Scientist: The target is a DUF3006 domain-containing protein from Bacillaceae: MKGYLDRIEDDKYAVILVEEIGKEYVLSKDQLPDGSSIHSYFDVKIEDDRITSLTLDEKTSISEQQKVDSMMAKLRSKSKGSKFSKK

The starting minibinder is: GPPLMQVFEDPRRRRVVVVLRGRNLREILLLRVVARVLDKLFGELESRGLARVEVRRGKDEFIANVYLETDEVYREFARLAQNLAEIVAEEQ

Co-folded model of the target and the binder:
């Protein structure tokens, strides 16, 4: 199952979104793996409505950056001839 | 349902208002992707002195007031924003 680090609240609480369940989960930011940042993805295990395992998924995090880049490319292609599409 | 991304044009003030609203986790995740695209565009505009941008972020919303420096830049950005809204609607 995939989790997404959406935000840090009060510089203490990590909010993880799990789309497959349609729920968000709250953890101490100290429970985040090394290398985690906002927009990072994780392989998660959930038991009894609690995250029991959280492993950084760098491959998915890179793939999500590619979604941003692809949407930007689509926009520039659709907006050909504007001063915002030149670069 | 209502679109994830709405664009409001205010030519008198050379202002474009961009509103993103997510109604469920799927839409909120898409909103995060779109917000990152918008942040890149706003960074480019502001670094070139073409716009002043005010952003308000919430759990399920993103609201930007974009003030464009000239009528030409305003018209081009308004068109770009409408094009992005169309792309987002196709992804939604």
């Amino acid at each position: 199952m995939k989790g997404y680090l959406d935000r840090i609240e009060d510089d203490k609480y990590a909010v993880i979104l799990v789309e497959e369940i349609g729920k968000e989960y709250v953890l101490s930011k100290d429970q985040l793996p090394d290398g985690s940042s906002i927009h990072s993805y994780f392989d998660v295990k959930i038991e009894d409505d609690r995250i029991t395992s959280l492993t950084l998924d760098e491959k998915t995090s890179i793939s999500e950056q590619q979604k941003v880049d692809s949407m930007m490319a689509k926009l520039r292609s659709k907006s050909k001839g504007s001063k915002f599409s030149k670069k | 349902g209502p679109p994830l991304m709405q664009v409001f044009e205010d030519p008198r003030r050379r202002r474009v208002v961009v509103v993103l609203r997510g109604r469920n986790l799927r839409e909120i995740l898409l909103l995060r992707v779109v917000a990152r695209v918008l942040d890149k565009l706003f960074g480019e505009l502001e670094s070139r002195g073409l716009a002043r941008v005010e952003v308000r972020r919430g759990k399920d919303e993103f609201i930007a007031n974009v003030y464009l420096e000239t009528d030409e830049v305003y018209r081009e950005f308004a068109r770009l924003a409408q094009n992005l809204a169309e792309i987002v609607a196709e992804e939604q």

Colleague: Every structure and outcome here reflects a computational prediction, not a laboratory measurement.

Scientist: What is expected from binder mutations V37W, V73M and E91D? V37 sits against target V68, M71 and M72, V73 touches target F84, and E91 pairs with target K74.

Colleague: Binding is likely far weaker than at the start, with no reliable placement on the target. Tryptophan may be too bulky there, though the mutations aren't separated.

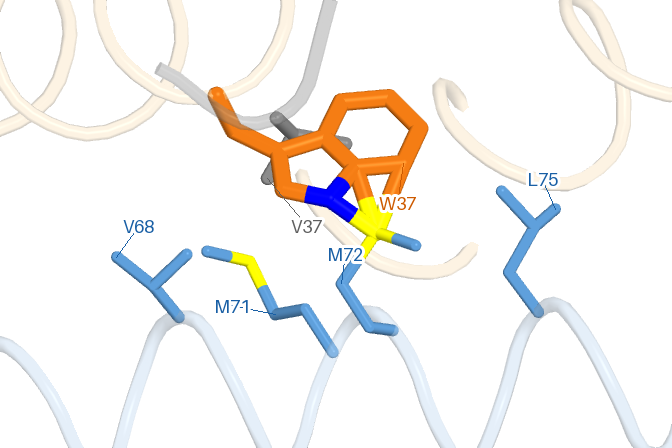
V37W beside target V68, M71 and M72, with the old side chain gray, the new orange and target residues blue. The close-ups each come from a single predicted structure, whose polar contacts are dashed; the discussion ignores those that don't recur across predictions.

Scientist: Would V37D with E44D make a stronger partner? That replaces the same valine and a glutamate grazing target R76.

Colleague: No, a far weaker one is predicted, again without a dependable pose. Burying a charge in that hydrophobic patch is the probable cost.

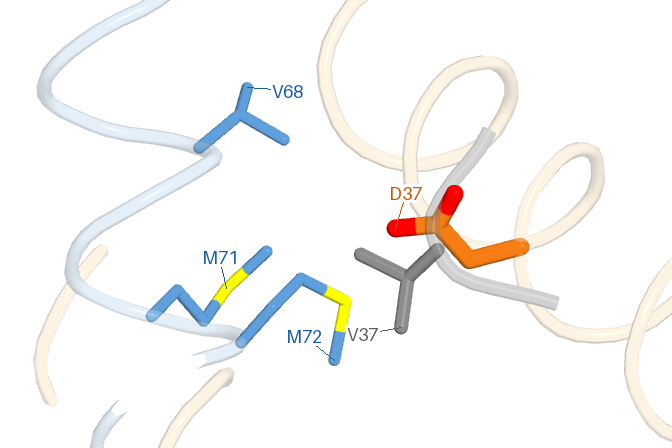
V37D beside target V68, M71 and M72.

Scientist: How does the V73M, E76Y, L80I variant rank? All three original residues touch target F84; E76 also hydrogen-bonds to target K83's backbone, and L80 meets target L75.

Colleague: About level with the start in predicted binding. All three lose target F84, while Y76 meets target S82 and I80 keeps target L75. The contacts don't explain this tolerance.

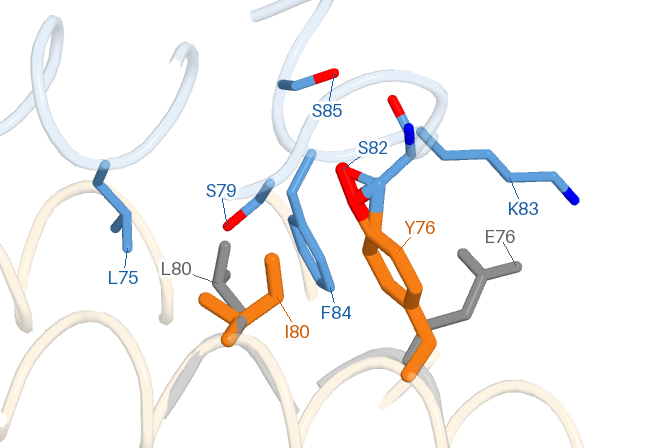
E76Y and L80I with target L75, S82 and F84.

Scientist: What about R32K? The arginine rests on target Y4 and pairs with target D6, near the target's like-charged R7.

Colleague: Binding is likely comparable. Lysine keeps only target Y4, so the lost attraction and repulsion may roughly cancel.

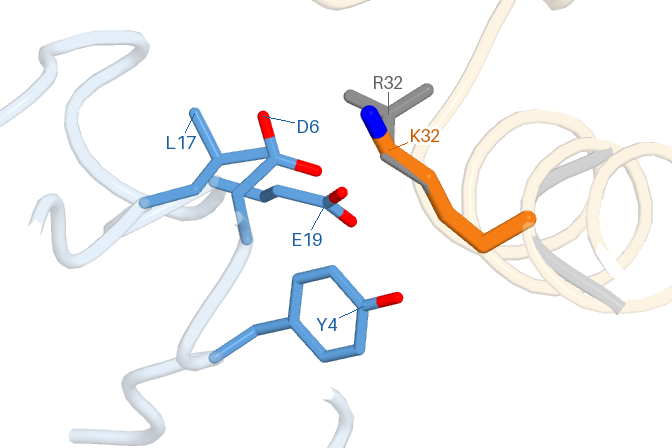
R32K with target Y4 and D6.

Scientist: Do L80I and N83Q strengthen binding? L80 touches target L75 and F84; N83 touches target K78 and hydrogen-bonds to target S79.

Colleague: No, the prediction is about equivalent. Isoleucine keeps both contacts and glutamine bonds to target K78's backbone instead, so these conservative swaps apparently do similar jobs.

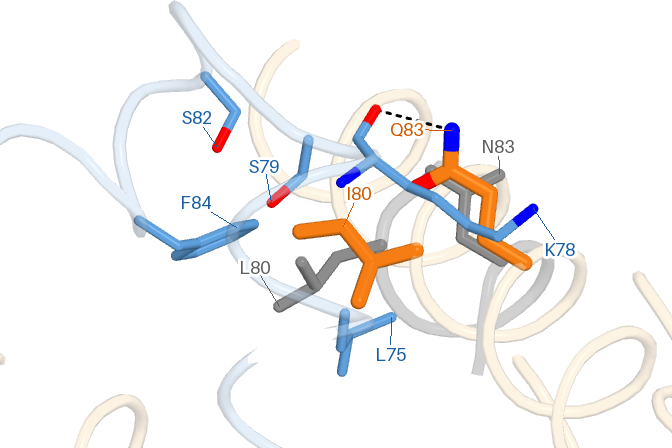
L80I and N83Q with target L75, K78 and F84.

Scientist: Where does N83Y rank, replacing that same asparagine?

Colleague: Far above the start in predicted binding, making it the best design so far. Tyrosine gives up the hydrogen bond but lies against target K74, L75 and K78. Its ring probably covers the leucine and the lysines' hydrocarbon stems.

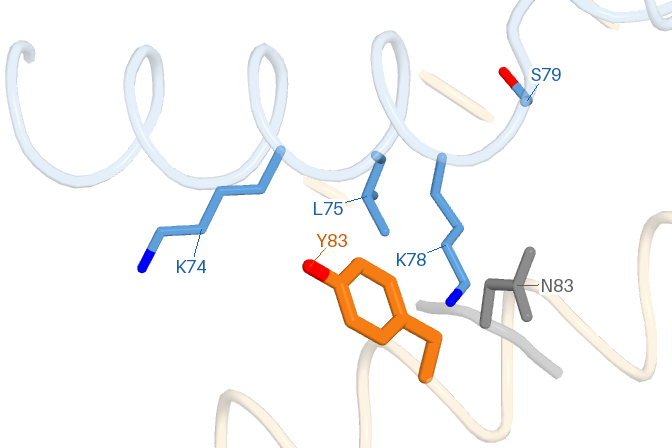
N83Y with target K74, L75, K78 and S79.

Scientist: Keeping N83Y, what follows from R32K, E72L and L80D? R32 pairs with target D6, E72 touches target K83, and L80 meets target L75, K78 and F84.

Colleague: Binding is likely impaired. K32 keeps the salt bridge, L72 loses contact, and D80 trades packing for hydrogen bonds to target S79 and S85. I suspect aspartate suits that hydrophobic site poorly, but it isn't isolated.

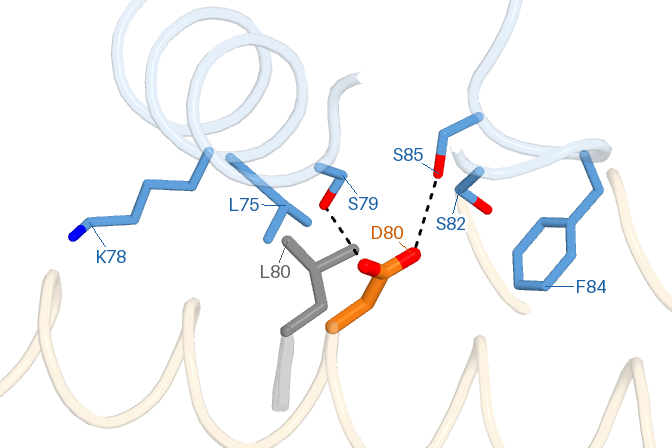
L80D with target L75, S79, F84 and S85.

Scientist: Do R26P, R32V and E76K give a stronger partner? The original residues touch target E19, target Y4 and D6, and target S82 and F84, respectively.

Colleague: No, a similar one is expected. Proline loses contact, valine keeps target Y4, and lysine keeps target F84 while bonding to target K83's backbone. These original side chains seem replaceable.

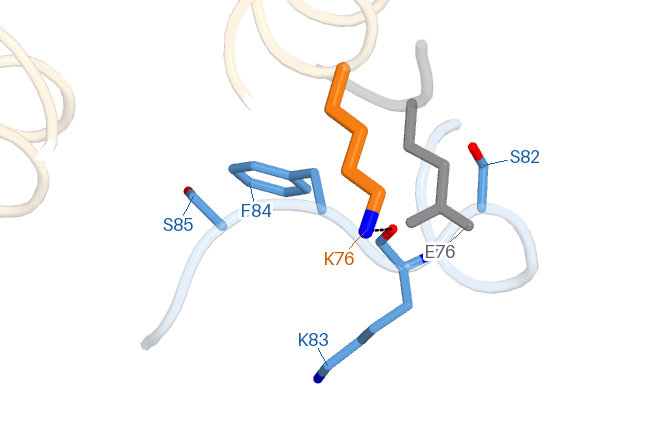
E76K with target S82, K83 and F84.

Scientist: How do L25I and E69K rank? L25 touches target E19, G22 and K23; E69, in a binder loop, has no stable contact.

Colleague: Above the best design so far in modelled binding, so both carry forward. Isoleucine adds target L17, while K69 makes no lasting contact. Isoleucine's shape may fit better, though the charge reversal could contribute.

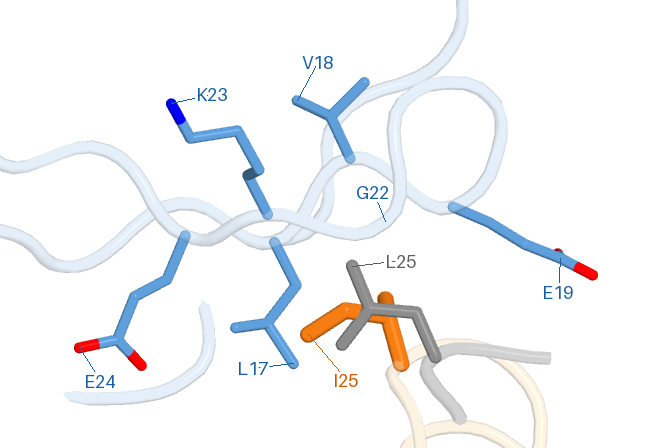
L25I with target L17, E19, G22 and K23.

Scientist: What is expected from I25L, L29K and Y83N? I25 and Y83 sit as just described, and L29 touches target Y4, L17 and E19.

Colleague: Likely weaker binding. L25 touches only target E19 and E20, K29 just grazes target E19, and N83 loses target K74 and L75. Reduced hydrophobic coverage at both sites may be responsible.

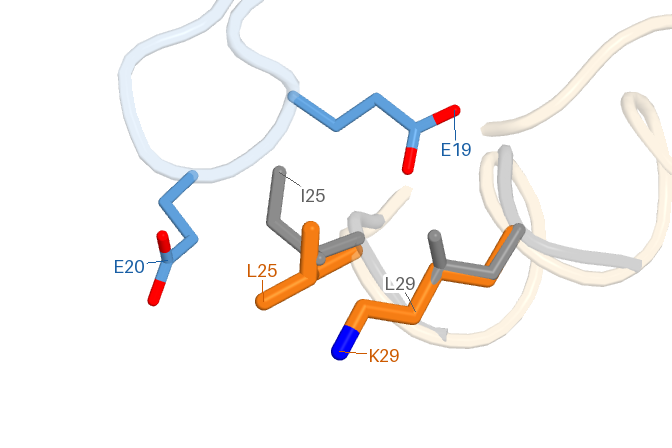
I25L and L29K with target E19 and E20.

Scientist: Does Y83N alone make a stronger partner, replacing the ring against target K74, L75 and K78?

Colleague: No, a weaker one is predicted. Asparagine keeps target K78 and regains the bond to target S79, which apparently doesn't repay the ring's packing in this design.

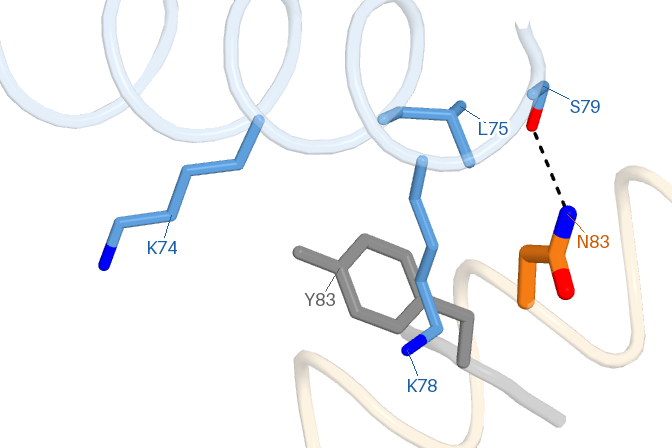
Y83N with target K74, L75, K78 and S79.

Scientist: Where does K40R rank? The lysine lies against target V68 and M72.

Colleague: About level in computed binding. Arginine gains a salt bridge to target D69 but leaves target V68, plausibly an even trade.

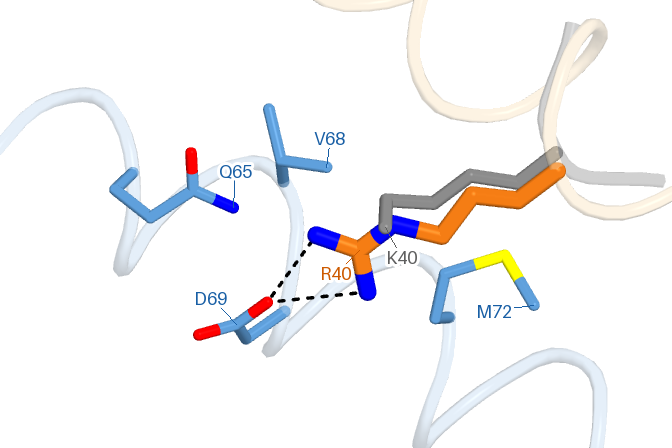
K40R with target V68, D69 and M72.

Scientist: What about K59V with L80M? K59, in a binder loop, sits near the target's like-charged R7; L80 touches target L75, K78, S79 and F84.

Colleague: Binding is likely much impaired. Valine touches target R7, and methionine keeps only target F84. Lost packing at binder position 80 may matter, though neither mutation is isolated.

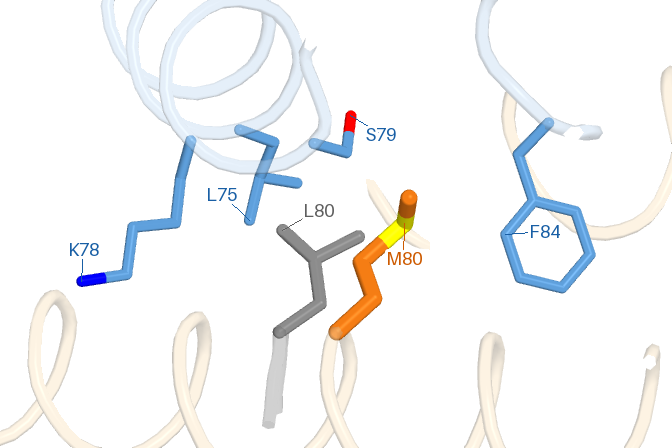
L80M with target L75, K78, S79 and F84.

Scientist: Would L29K, K59V and Y83N make a stronger partner? L29 still touches target Y4, L17 and E19, K59 neighbors target R7, and Y83 covers target K74, L75 and K78.

Colleague: Yes, a stronger one is predicted, and it becomes the best design so far. K29 grazes target E19 and N83 bonds to target S79. V59 now settles against target L17, E19, G22 and K23, largely taking over from binder I25, while binder R32 pairs with target E19. That repacking may outweigh the lost ring. Each mutation also appears in a lower-ranked variant, so the combination seems to matter.

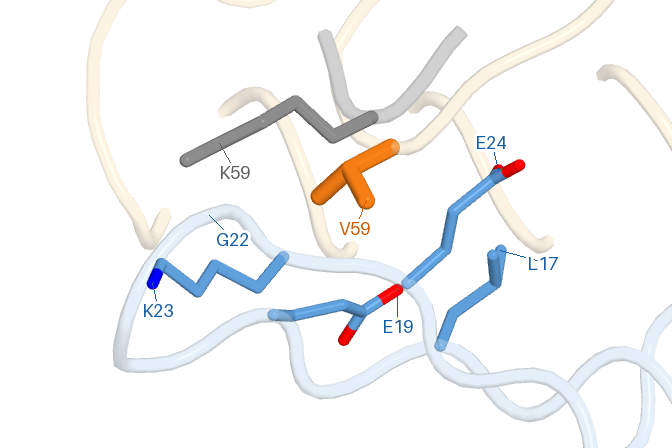
K59V with target L17, E19, G22 and K23.

Scientist: From there, how do F8Y, R23S and I25L rank? F8 and R23 have no stable target contact; I25 touches target E19 and E20.

Colleague: About level in predicted binding, probably because leucine keeps both contacts and the other two remain unengaged.

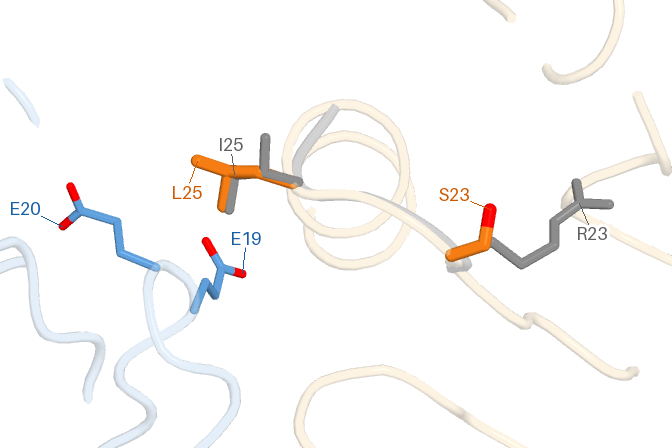
I25L and R23S with target E19 and E20.

Scientist: What is expected from A89E, at a position in the binder's second helix without lasting target contact?

Colleague: Likely comparable binding, presumably because glutamate doesn't engage the target either.

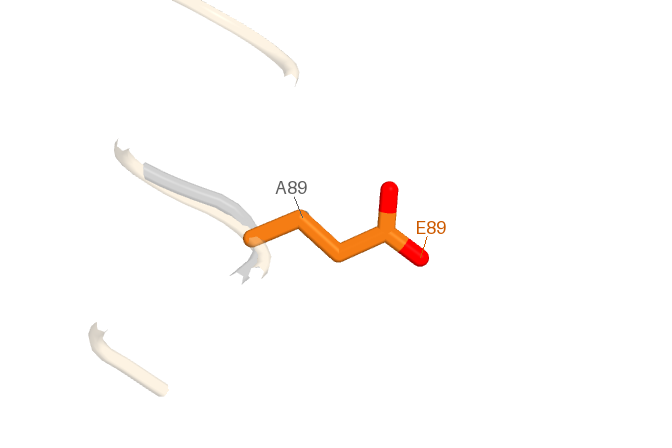
A89E, with no target residue close enough to draw.

Scientist: Does E76F give a stronger partner? The glutamate rests against target K83 and F84.

Colleague: No, an equivalent one is predicted. Phenylalanine holds neither contact, suggesting this position contributes little.

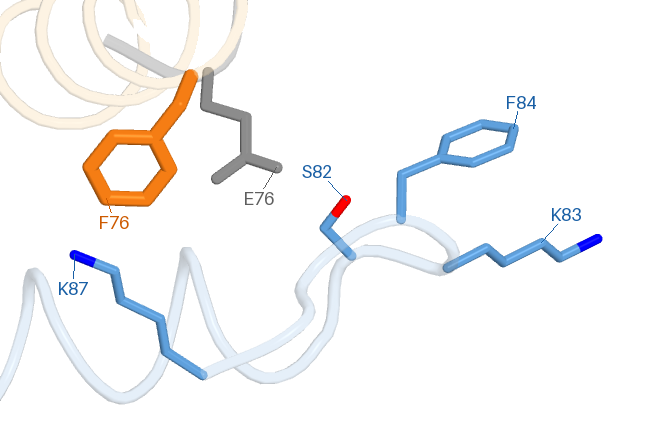
E76F with target S82, K83, F84 and K87.

Scientist: Which design is best overall?

Colleague: The one carrying L25I, L29K, K59V and E69K, with a confidently modelled interface and predicted binding far above the start: GPPLMQVFEDPRRRRVVVVLRGRNIREIKLLRVVARVLDKLFGELESRGLARVEVRRGVDEFIANVYLKTDEVYREFARLAQNLAEIVAEEQ

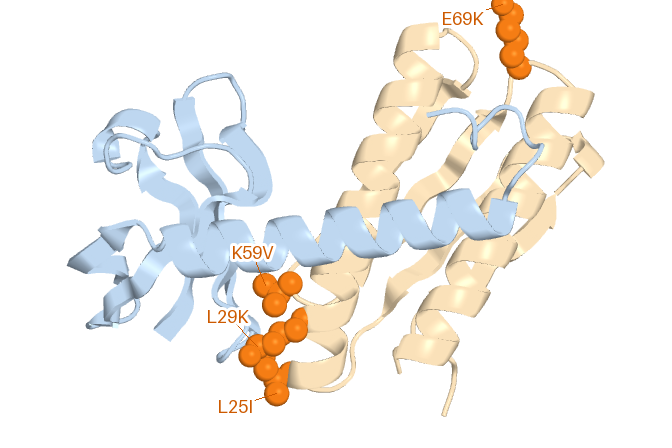
The final complex, with the target pale blue, the binder pale orange and side chains differing from the start as orange spheres.

Scientist: So what does this target want from a binder?

Colleague: The predictions favor a hydrophobic face against target V68, M71, M72, L75 and F84, supplied by binder V33, V34, V37, L41, L45, F77, L80, L84 and I87. Keep a small nonpolar residue at 37 and leucine or isoleucine at 80. Around that face, binder R32, E44, R57, E72, E86 and E91 form salt bridges, though their individual value is uncertain.

They also favor a branched nonpolar side chain against target L17, G22 and K23, from binder I25 or V59, depending on the accompanying mutations. Tyrosine at binder 83 beats asparagine in both direct comparisons, although the final design lacks it and its effect there is unknown. Binder 32, 40, 76 and 89 tolerate substitution. Avoid tryptophan or aspartate at 37 and aspartate or methionine at 80, remembering that each is judged only alongside other mutations.